# A nanobody against an actinomycete GYD domain protein

Target, a GYD domain protein from Actinomycetes: MPTFVYLGNYTASGLEGAMRDGFESRVTAVSDLLEAHGGKLLQMGFCLGEYDFVIVADVPDRKTALIAPMVAGAAGTVSVSTIELISAIEMSEVASMAKSSDFRVAGSGGN

Starting binder, a 118-residue nanobody (VHH): QVQLVETGGGLVQPGGSLKLSCAASGSISSFSGVGWYRQAPGKQRELVATMNSKGVIYSEDSVKGRFTISRDNAKNTVYLQMNSLKPEDTAVYYCNAWNISFQTQEYWGQGTQVTVSS

Predicted starting complex, target first:
């Protein structure tokens, strides 16, 4: 199952709601939404910096990965950047392919 | 220290049925969720079905209507009833349980082989 990272920020109304409802209830709300679609919450933390929260989750596929940020974003309570993690093995396979590839770098004068 | 042990796998003809069992060494009523996953040769492990602590069930589309996840809290056992089995259901089936916290704890069984072949 692919692993996704969600980097999020609360809107003013979203943060006010989280303060009122309690942040534990936000973790439960996220886990409930993911689990309804076959996802599993791996980790969620709050940081109130450049990002307000970070979520790490396993999901069945890319379509399922989009449900949580779409539902939460449409509610107007958060904005979310969605990141798919790529395994080290998969990255090494890509690097192997890249090493055998030719590319004309801009301004270099290709062979 | 939770251990999960799957049983009930085997060889079955297409259209047949199997019931997988997963015995837990701890109380399954305390888990946030339980589930079944499968891995066919040369493929990635895929979700089959899950049930959370509120009884919400998710099933993969390819098994929906054929496979049913259930649990018996008194026996600390999770089940997968598999009906109308197809050759594409051939895989190692894994039991999974998890607890949601700041960092979710996951537990996996060793797997049981299911082979659907004429």

The site spans a helical stretch of the target, including S31, D32, E35 and H37, a turn at G38, and a strand from K40 to G45. The binder's CDR2 faces the helix, while its CDR3 reaches across to the strand. Numbering is sequential along each chain and follows no antibody scheme.

All structures and outcomes here are computed, so every statement about binding is a prediction. Each trial makes one swap in the template, the best design so far.

## Trial 1: W98Q

The binder carrying W98Q is predicted to underperform the template. In CDR3, W98 hydrogen-bonds to the target's E35 and packs against E35 and K40. The variant has no reliable pose. Glutamine can donate a hydrogen bond too, so the missing ingredient may be the broad, rigid ring.

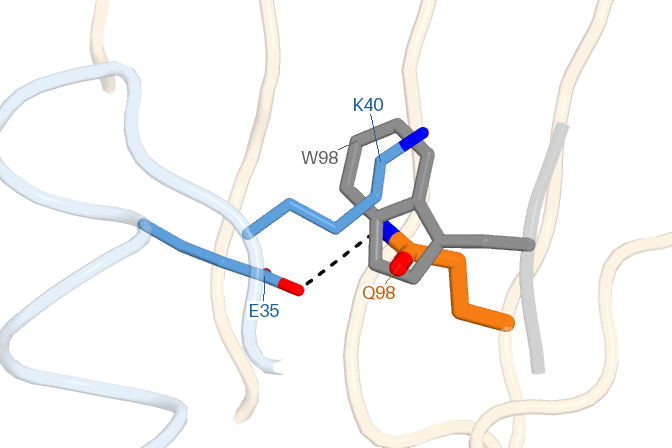
W98Q beside target E35 and K40, with the old side chain gray, the new one orange and target residues blue. The close-ups each come from a single predicted structure, whose polar contacts are dashed; the description keeps to bonds found in a majority of the models.

## Trial 2: T104F

T104F leaves the predicted hold on the target about as it was. In CDR3, T104 hydrogen-bonds to the backbone of target L41 and L42, packs on L42 and pairs with it backbone to backbone. Phenylalanine gives up those bonds and packs on K40 and L42. The binder's W98 also loses E35, and I100 loses S31. New nonpolar contact may offset these losses. The template keeps threonine.

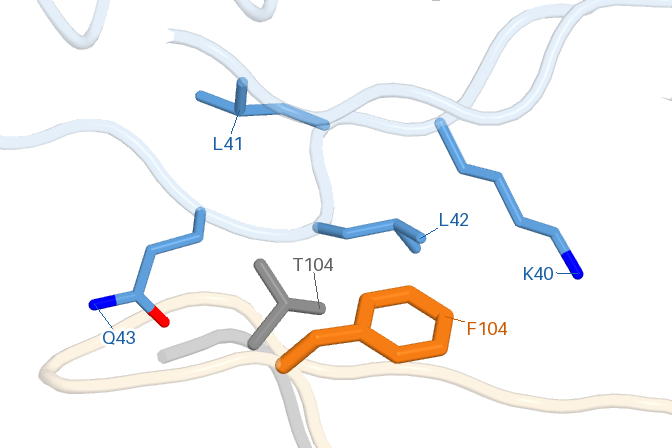
T104F with target K40, L41, L42 and Q43.

## Trial 3: N52Y

N52Y sharply reduces predicted affinity. N52, in CDR2, hydrogen-bonds to E35 on the target's helix, and the tyrosine variant cannot be placed with confidence. A large ring probably does not fit where a short amide reaches the glutamate.

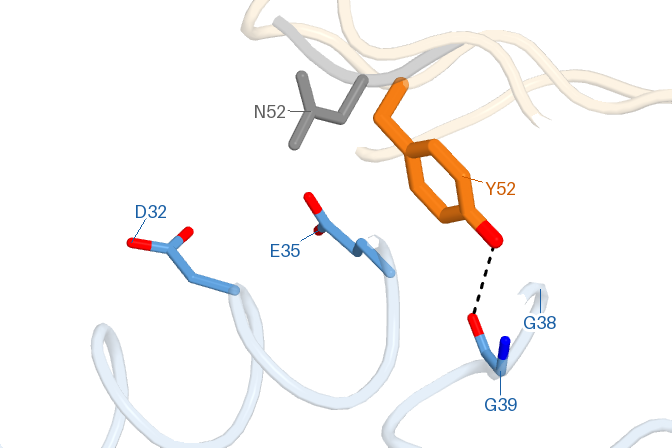
N52Y with target D32, E35, G38 and G39.

## Trial 4: K54Y

K54Y yields a binder expected to grip far less firmly than the template. K54, also in CDR2, forms a salt bridge with the target's D32. Tyrosine removes the positive charge, and no dependable pose emerges, which suggests that the charge pair helps anchor this loop.

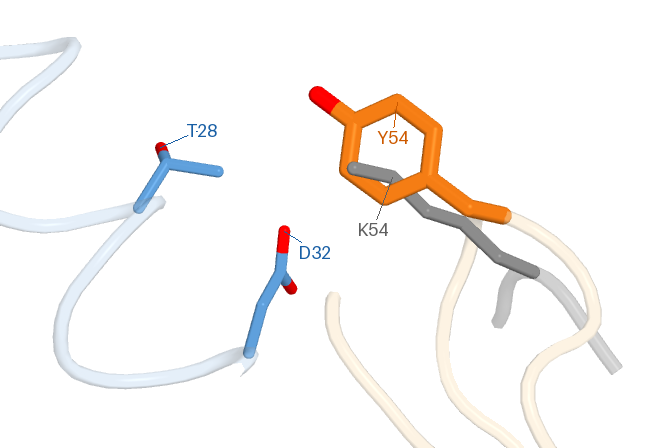
K54Y with target T28 and D32.

## Trial 5: K54R

K54R boosts predicted binding. Arginine keeps the salt bridge to target D32, which now also takes a hydrogen bond from the binder's N52 and packs against its V56. Binder Y37 loses its contact with target M1, and I100 loses S31. Arginine's broader charged tip may settle CDR2 more closely around the aspartate. The K54R design becomes the template.

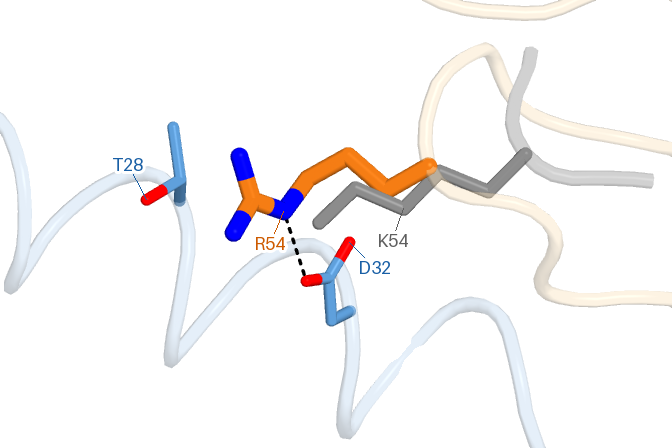
K54R with target T28 and D32.

## Trial 6: S32Q

With S32Q, the binder falls behind the template in modelled binding. Its S32, in CDR1, has no consistent contact with the target. Glutamine reaches far enough to hydrogen-bond to target S31 and E35, and the binder's F102 gains packing on Q43. These gains do not explain the decline, and serine stays.

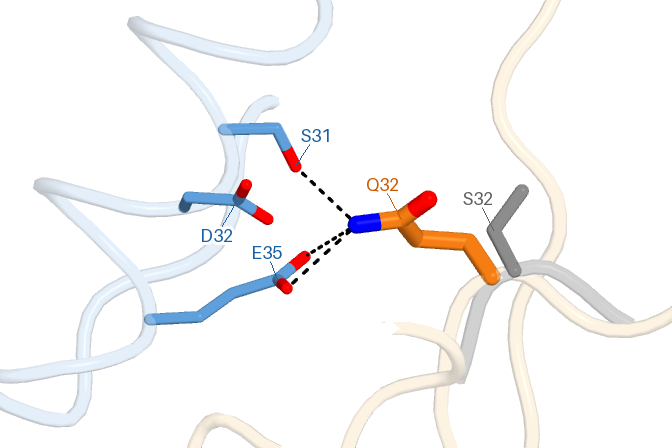
S32Q with target S31, D32 and E35.

## Trial 7: Q103I

Q103I leaves the computed hold essentially unchanged. Both glutamine and isoleucine at this CDR3 position rest against the target's Q43, so the contact seems indifferent to polarity. The template retains glutamine.

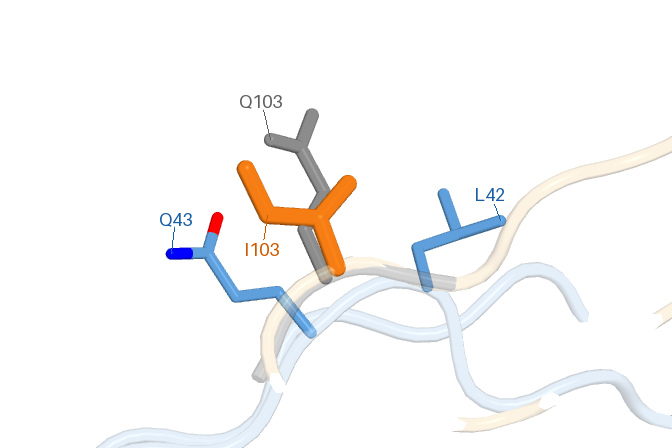
Q103I with target L42 and Q43.

## Trial 8: V56T

V56T lowers predicted affinity. In CDR2, V56 packs on target D32 and A36, whereas threonine keeps only A36. The binder's N52 loses its hydrogen bond to D32, although I100 regains S31. The two side chains are nearly the same shape, so trading a methyl for a hydroxyl probably weakens a nonpolar contact that steadies the loop.

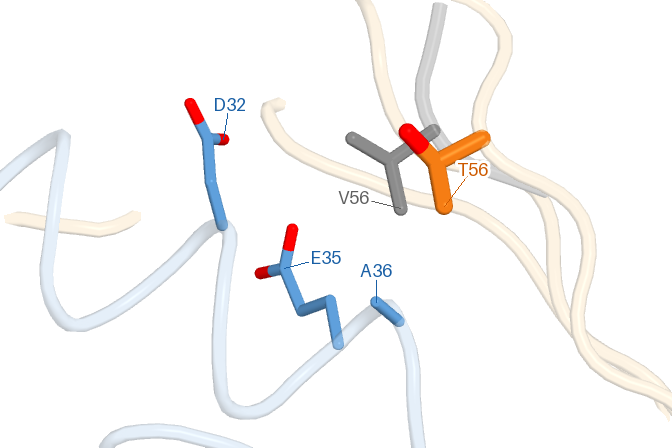
V56T with target D32, E35 and A36.

## Trial 9: E106D

E106D gives a binder predicted to grip much less firmly. E106, in CDR3, packs against the target's K40 and forms a salt bridge with it. The aspartate variant has no trustworthy pose. It keeps the charge but is one methylene shorter, so reach appears to matter.

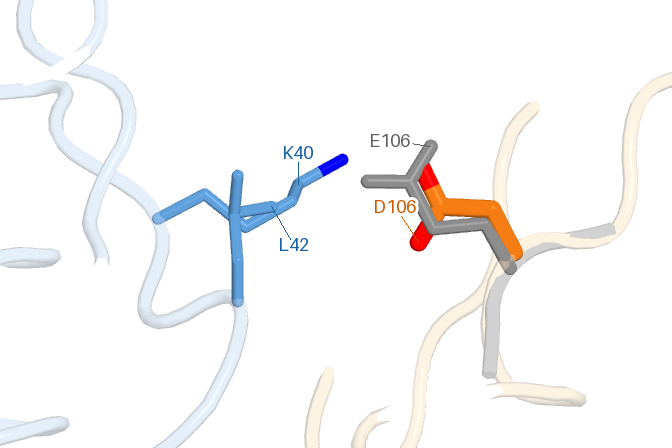
E106D, with the variant laid onto the earlier design's pose, near target K40 and L42.

## Trial 10: T104L

T104L greatly strengthens predicted binding. Leucine gives up threonine's side-chain hydrogen bonds, but packs on both target K40 and L42 and keeps the backbone pairing with L42. The binder's F102 gains a backbone-to-backbone hydrogen bond with M44 and packs on G45, while E106 keeps its salt bridge to K40 but no longer packs against it.

Leucine seems to supply nonpolar contact while letting CDR3 lie along the target's strand, a pairing that phenylalanine lost. K54R+T104L is now the template.

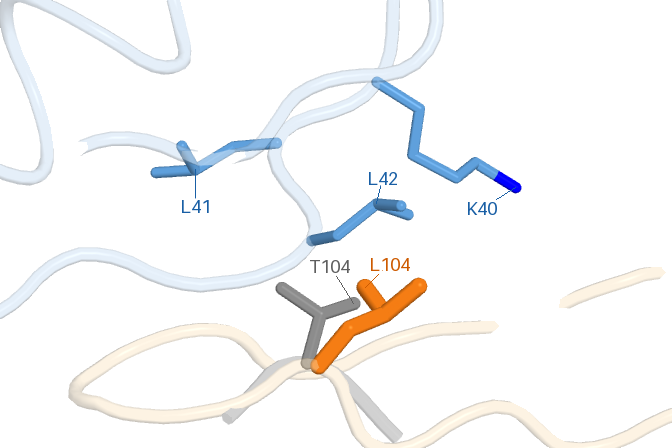
T104L with target K40, L41 and L42.

## Trial 11: L104V

The L104V binder falls far short of the template in modelled binding. L104 packs on target K40 and L42 and pairs with the L42 backbone, but no pose can be trusted for valine. It is probably too short to match leucine's packing, and it lacks the hydroxyl that lets the similarly shaped threonine bond to the strand.

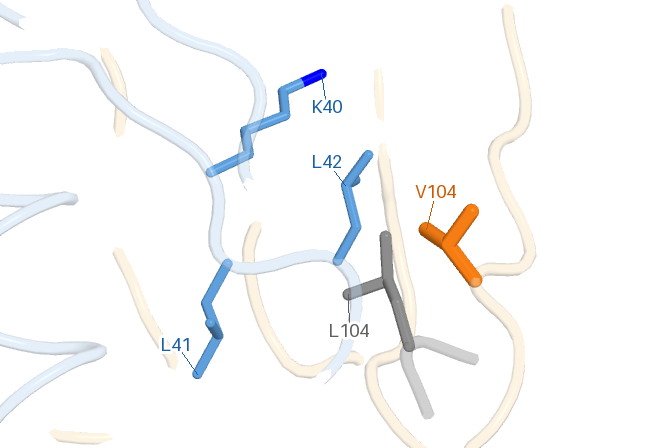
L104V with target K40, L41 and L42.

## Trial 12: Q103I

Q103I, made on the current template, leaves the predicted hold about the same. Glutamine now only grazes target L42 and Q43, while isoleucine packs on Q43. That firmer contact brings no clear benefit, and the swap is not carried forward.

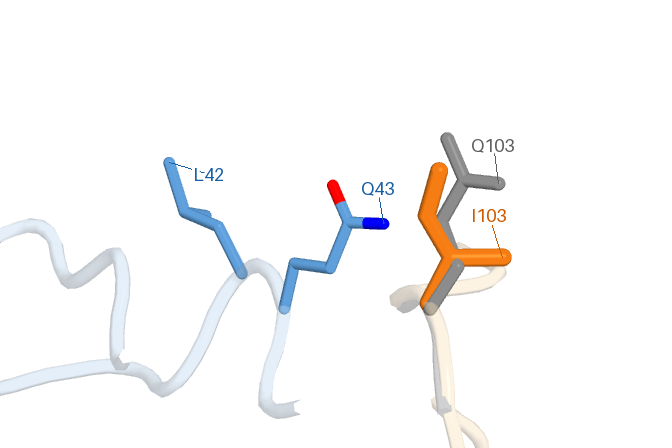
Q103I with target L42 and Q43.

## Trial 13: S101Y

S101Y reduces computed affinity. At this CDR3 position, serine and tyrosine alike only brush the target's V27 and M44. The ring adds bulk without finding a partner, though the contacts do not show why it does worse.

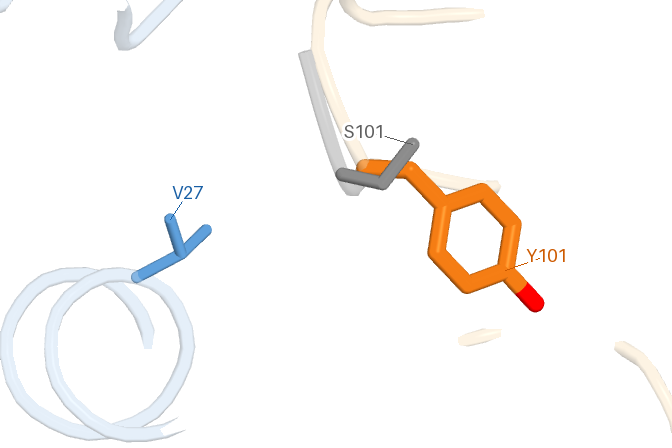
S101Y with target V27.

## Trial 14: Y58F

Y58F yields a binder expected to grip about as firmly as the template. In CDR2, Y58 packs on the target's H37 and G38, where the helix ends, and phenylalanine does the same. The hydroxyl appears dispensable, but with no gain the template keeps tyrosine.

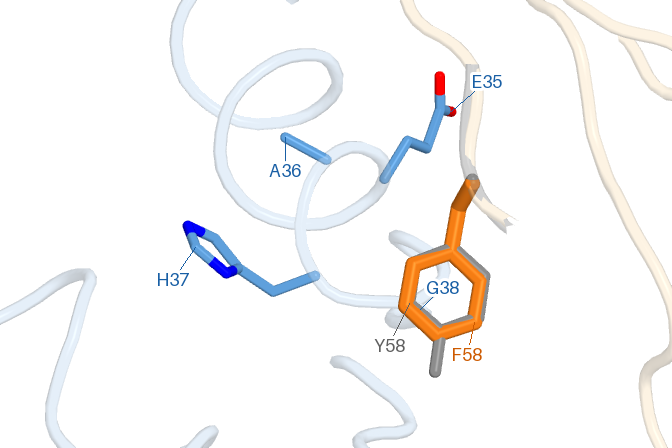
Y58F with target E35, A36, H37 and G38.

## Trial 15: Y58L

Y58L severely weakens predicted binding. The ring that lay on target H37 and G38 is gone, and the variant's placement is uncertain. Hydrophobicity alone seems insufficient. Glycine leaves the backbone exposed, and a flat ring probably covers it better than a branched chain.

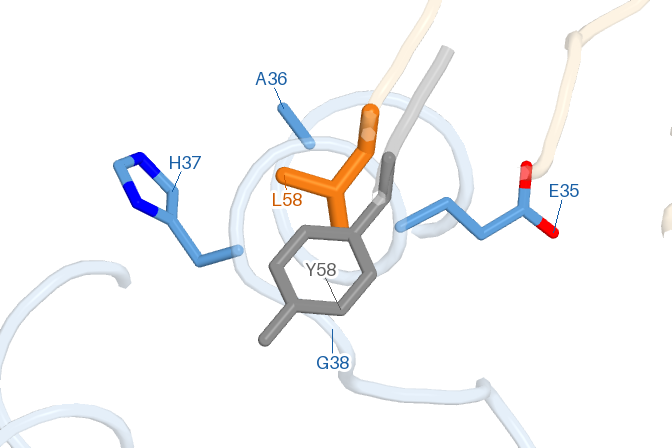
Y58L with target E35, A36, H37 and G38.

## Trial 16: Y58Q

The binder with Y58Q performs far below the template in predicted binding. Glutamine replaces the ring over target H37 and G38 with a flexible polar chain, and no convincing pose results. Together with the phenylalanine and leucine variants, this points to a need for an aromatic face.

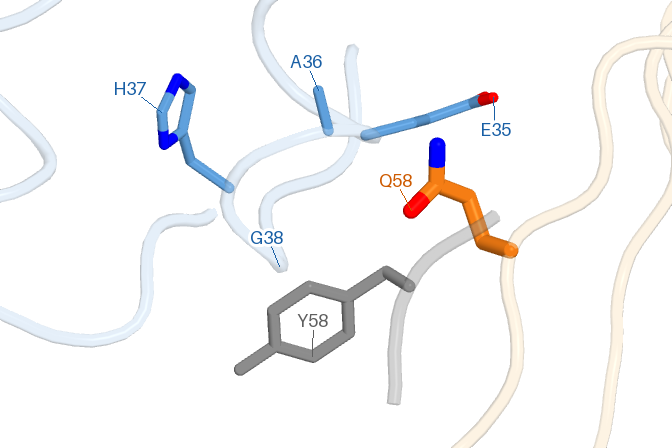
Y58Q with target E35, A36, H37 and G38.

## Trial 17: L104F

L104F makes the modelled hold much looser. Phenylalanine still packs on target K40 and L42 but loses the backbone pairing with L42, and the binder's F102 loses M44 and G45. New packing of binder Y58 on A36 and I100 on L42 does not compensate. The ring may push CDR3 out of line with the strand, consistent with its only matching threonine earlier.

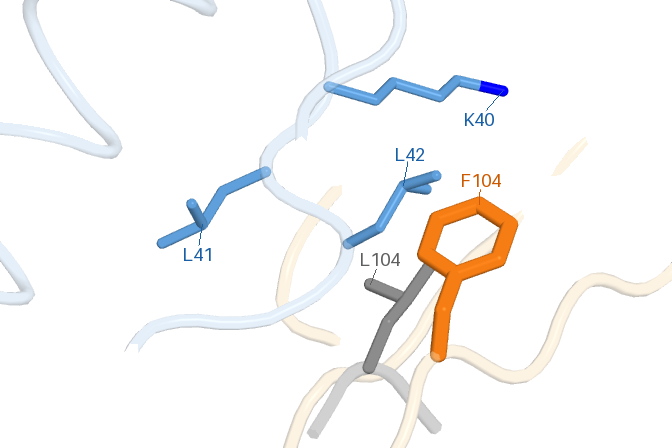
L104F with target K40, L41 and L42.

## Trial 18: L104R

L104R greatly reduces predicted affinity. Arginine forms a salt bridge with the target's D58, but leucine's packing on K40 and L42 and its backbone bond disappear. The binder's F102 loses M44 and G45, while its S101 now pairs with the L42 backbone and its Y58 packs on A36. CDR3 appears to have slipped along the strand, at a cost the new charge pair cannot repay.

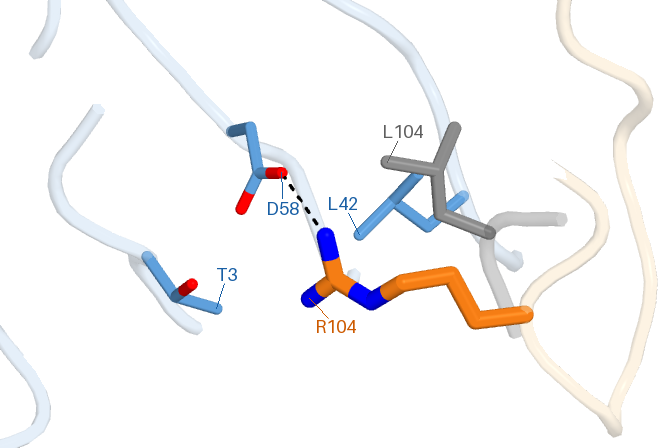
L104R, with the old binder laid onto the new pose, near target T3, L42 and D58.

## The design with K54R+T104L

The best design overall carries K54R+T104L. It is predicted to bind far better than the starting nanobody, with moderate confidence in the modelled interface.

Final sequence: QVQLVETGGGLVQPGGSLKLSCAASGSISSFSGVGWYRQAPGKQRELVATMNSRGVIYSEDSVKGRFTISRDNAKNTVYLQMNSLKPEDTAVYYCNAWNISFQLQEYWGQGTQVTVSS

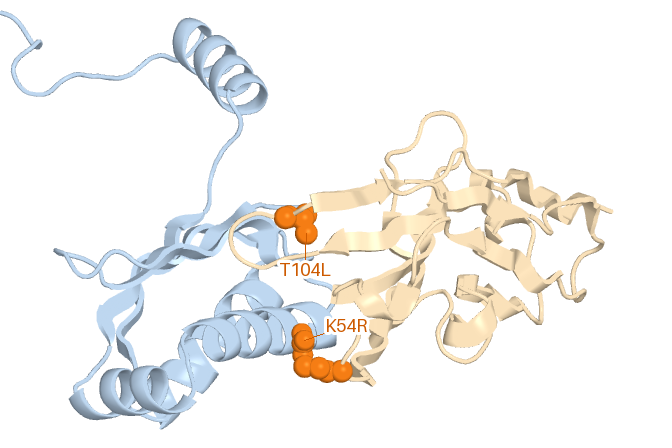
The whole final complex, with the target pale blue, the binder pale orange and the K54R and T104L side chains as orange spheres.

## What this target wants from a binder

Along the target's helix, the predictions favor a positive charge at binder position 54, with arginine ahead of lysine. In the final model, R54 pairs with target D32, hydrogen-bonds to S31 and packs on T28. They also favor the small polar N52 against D32 and E35, the nonpolar V56 against D32 and A36, and an aromatic ring, tyrosine or phenylalanine, at binder position 58 over H37 and G38.

On the strand, target K40 is a hub. It takes hydrogen bonds from the binder's Y37 and N96, a salt bridge from E106, and packing from L104 and W98, which also bonds to E35. The predictions favor tryptophan's ring at 98 and glutamate's reach at 106, while Y37 and N96 remain untested. Leucine is the best residue tried at 104, apparently because it packs well while CDR3 pairs with the backbone of target L42 and M44. Binder position 103 accepts glutamine or isoleucine.

The predictions argue against shorter, aromatic or charged replacements for the binder's L104, tyrosine at 52 or 54, a hydroxyl at 56, loss of the ring at 58, and the larger side chains tried at 32 and 101. An added hydrogen bond or salt bridge does not by itself improve predicted binding, so judge each swap by what happens to the surrounding contacts as well.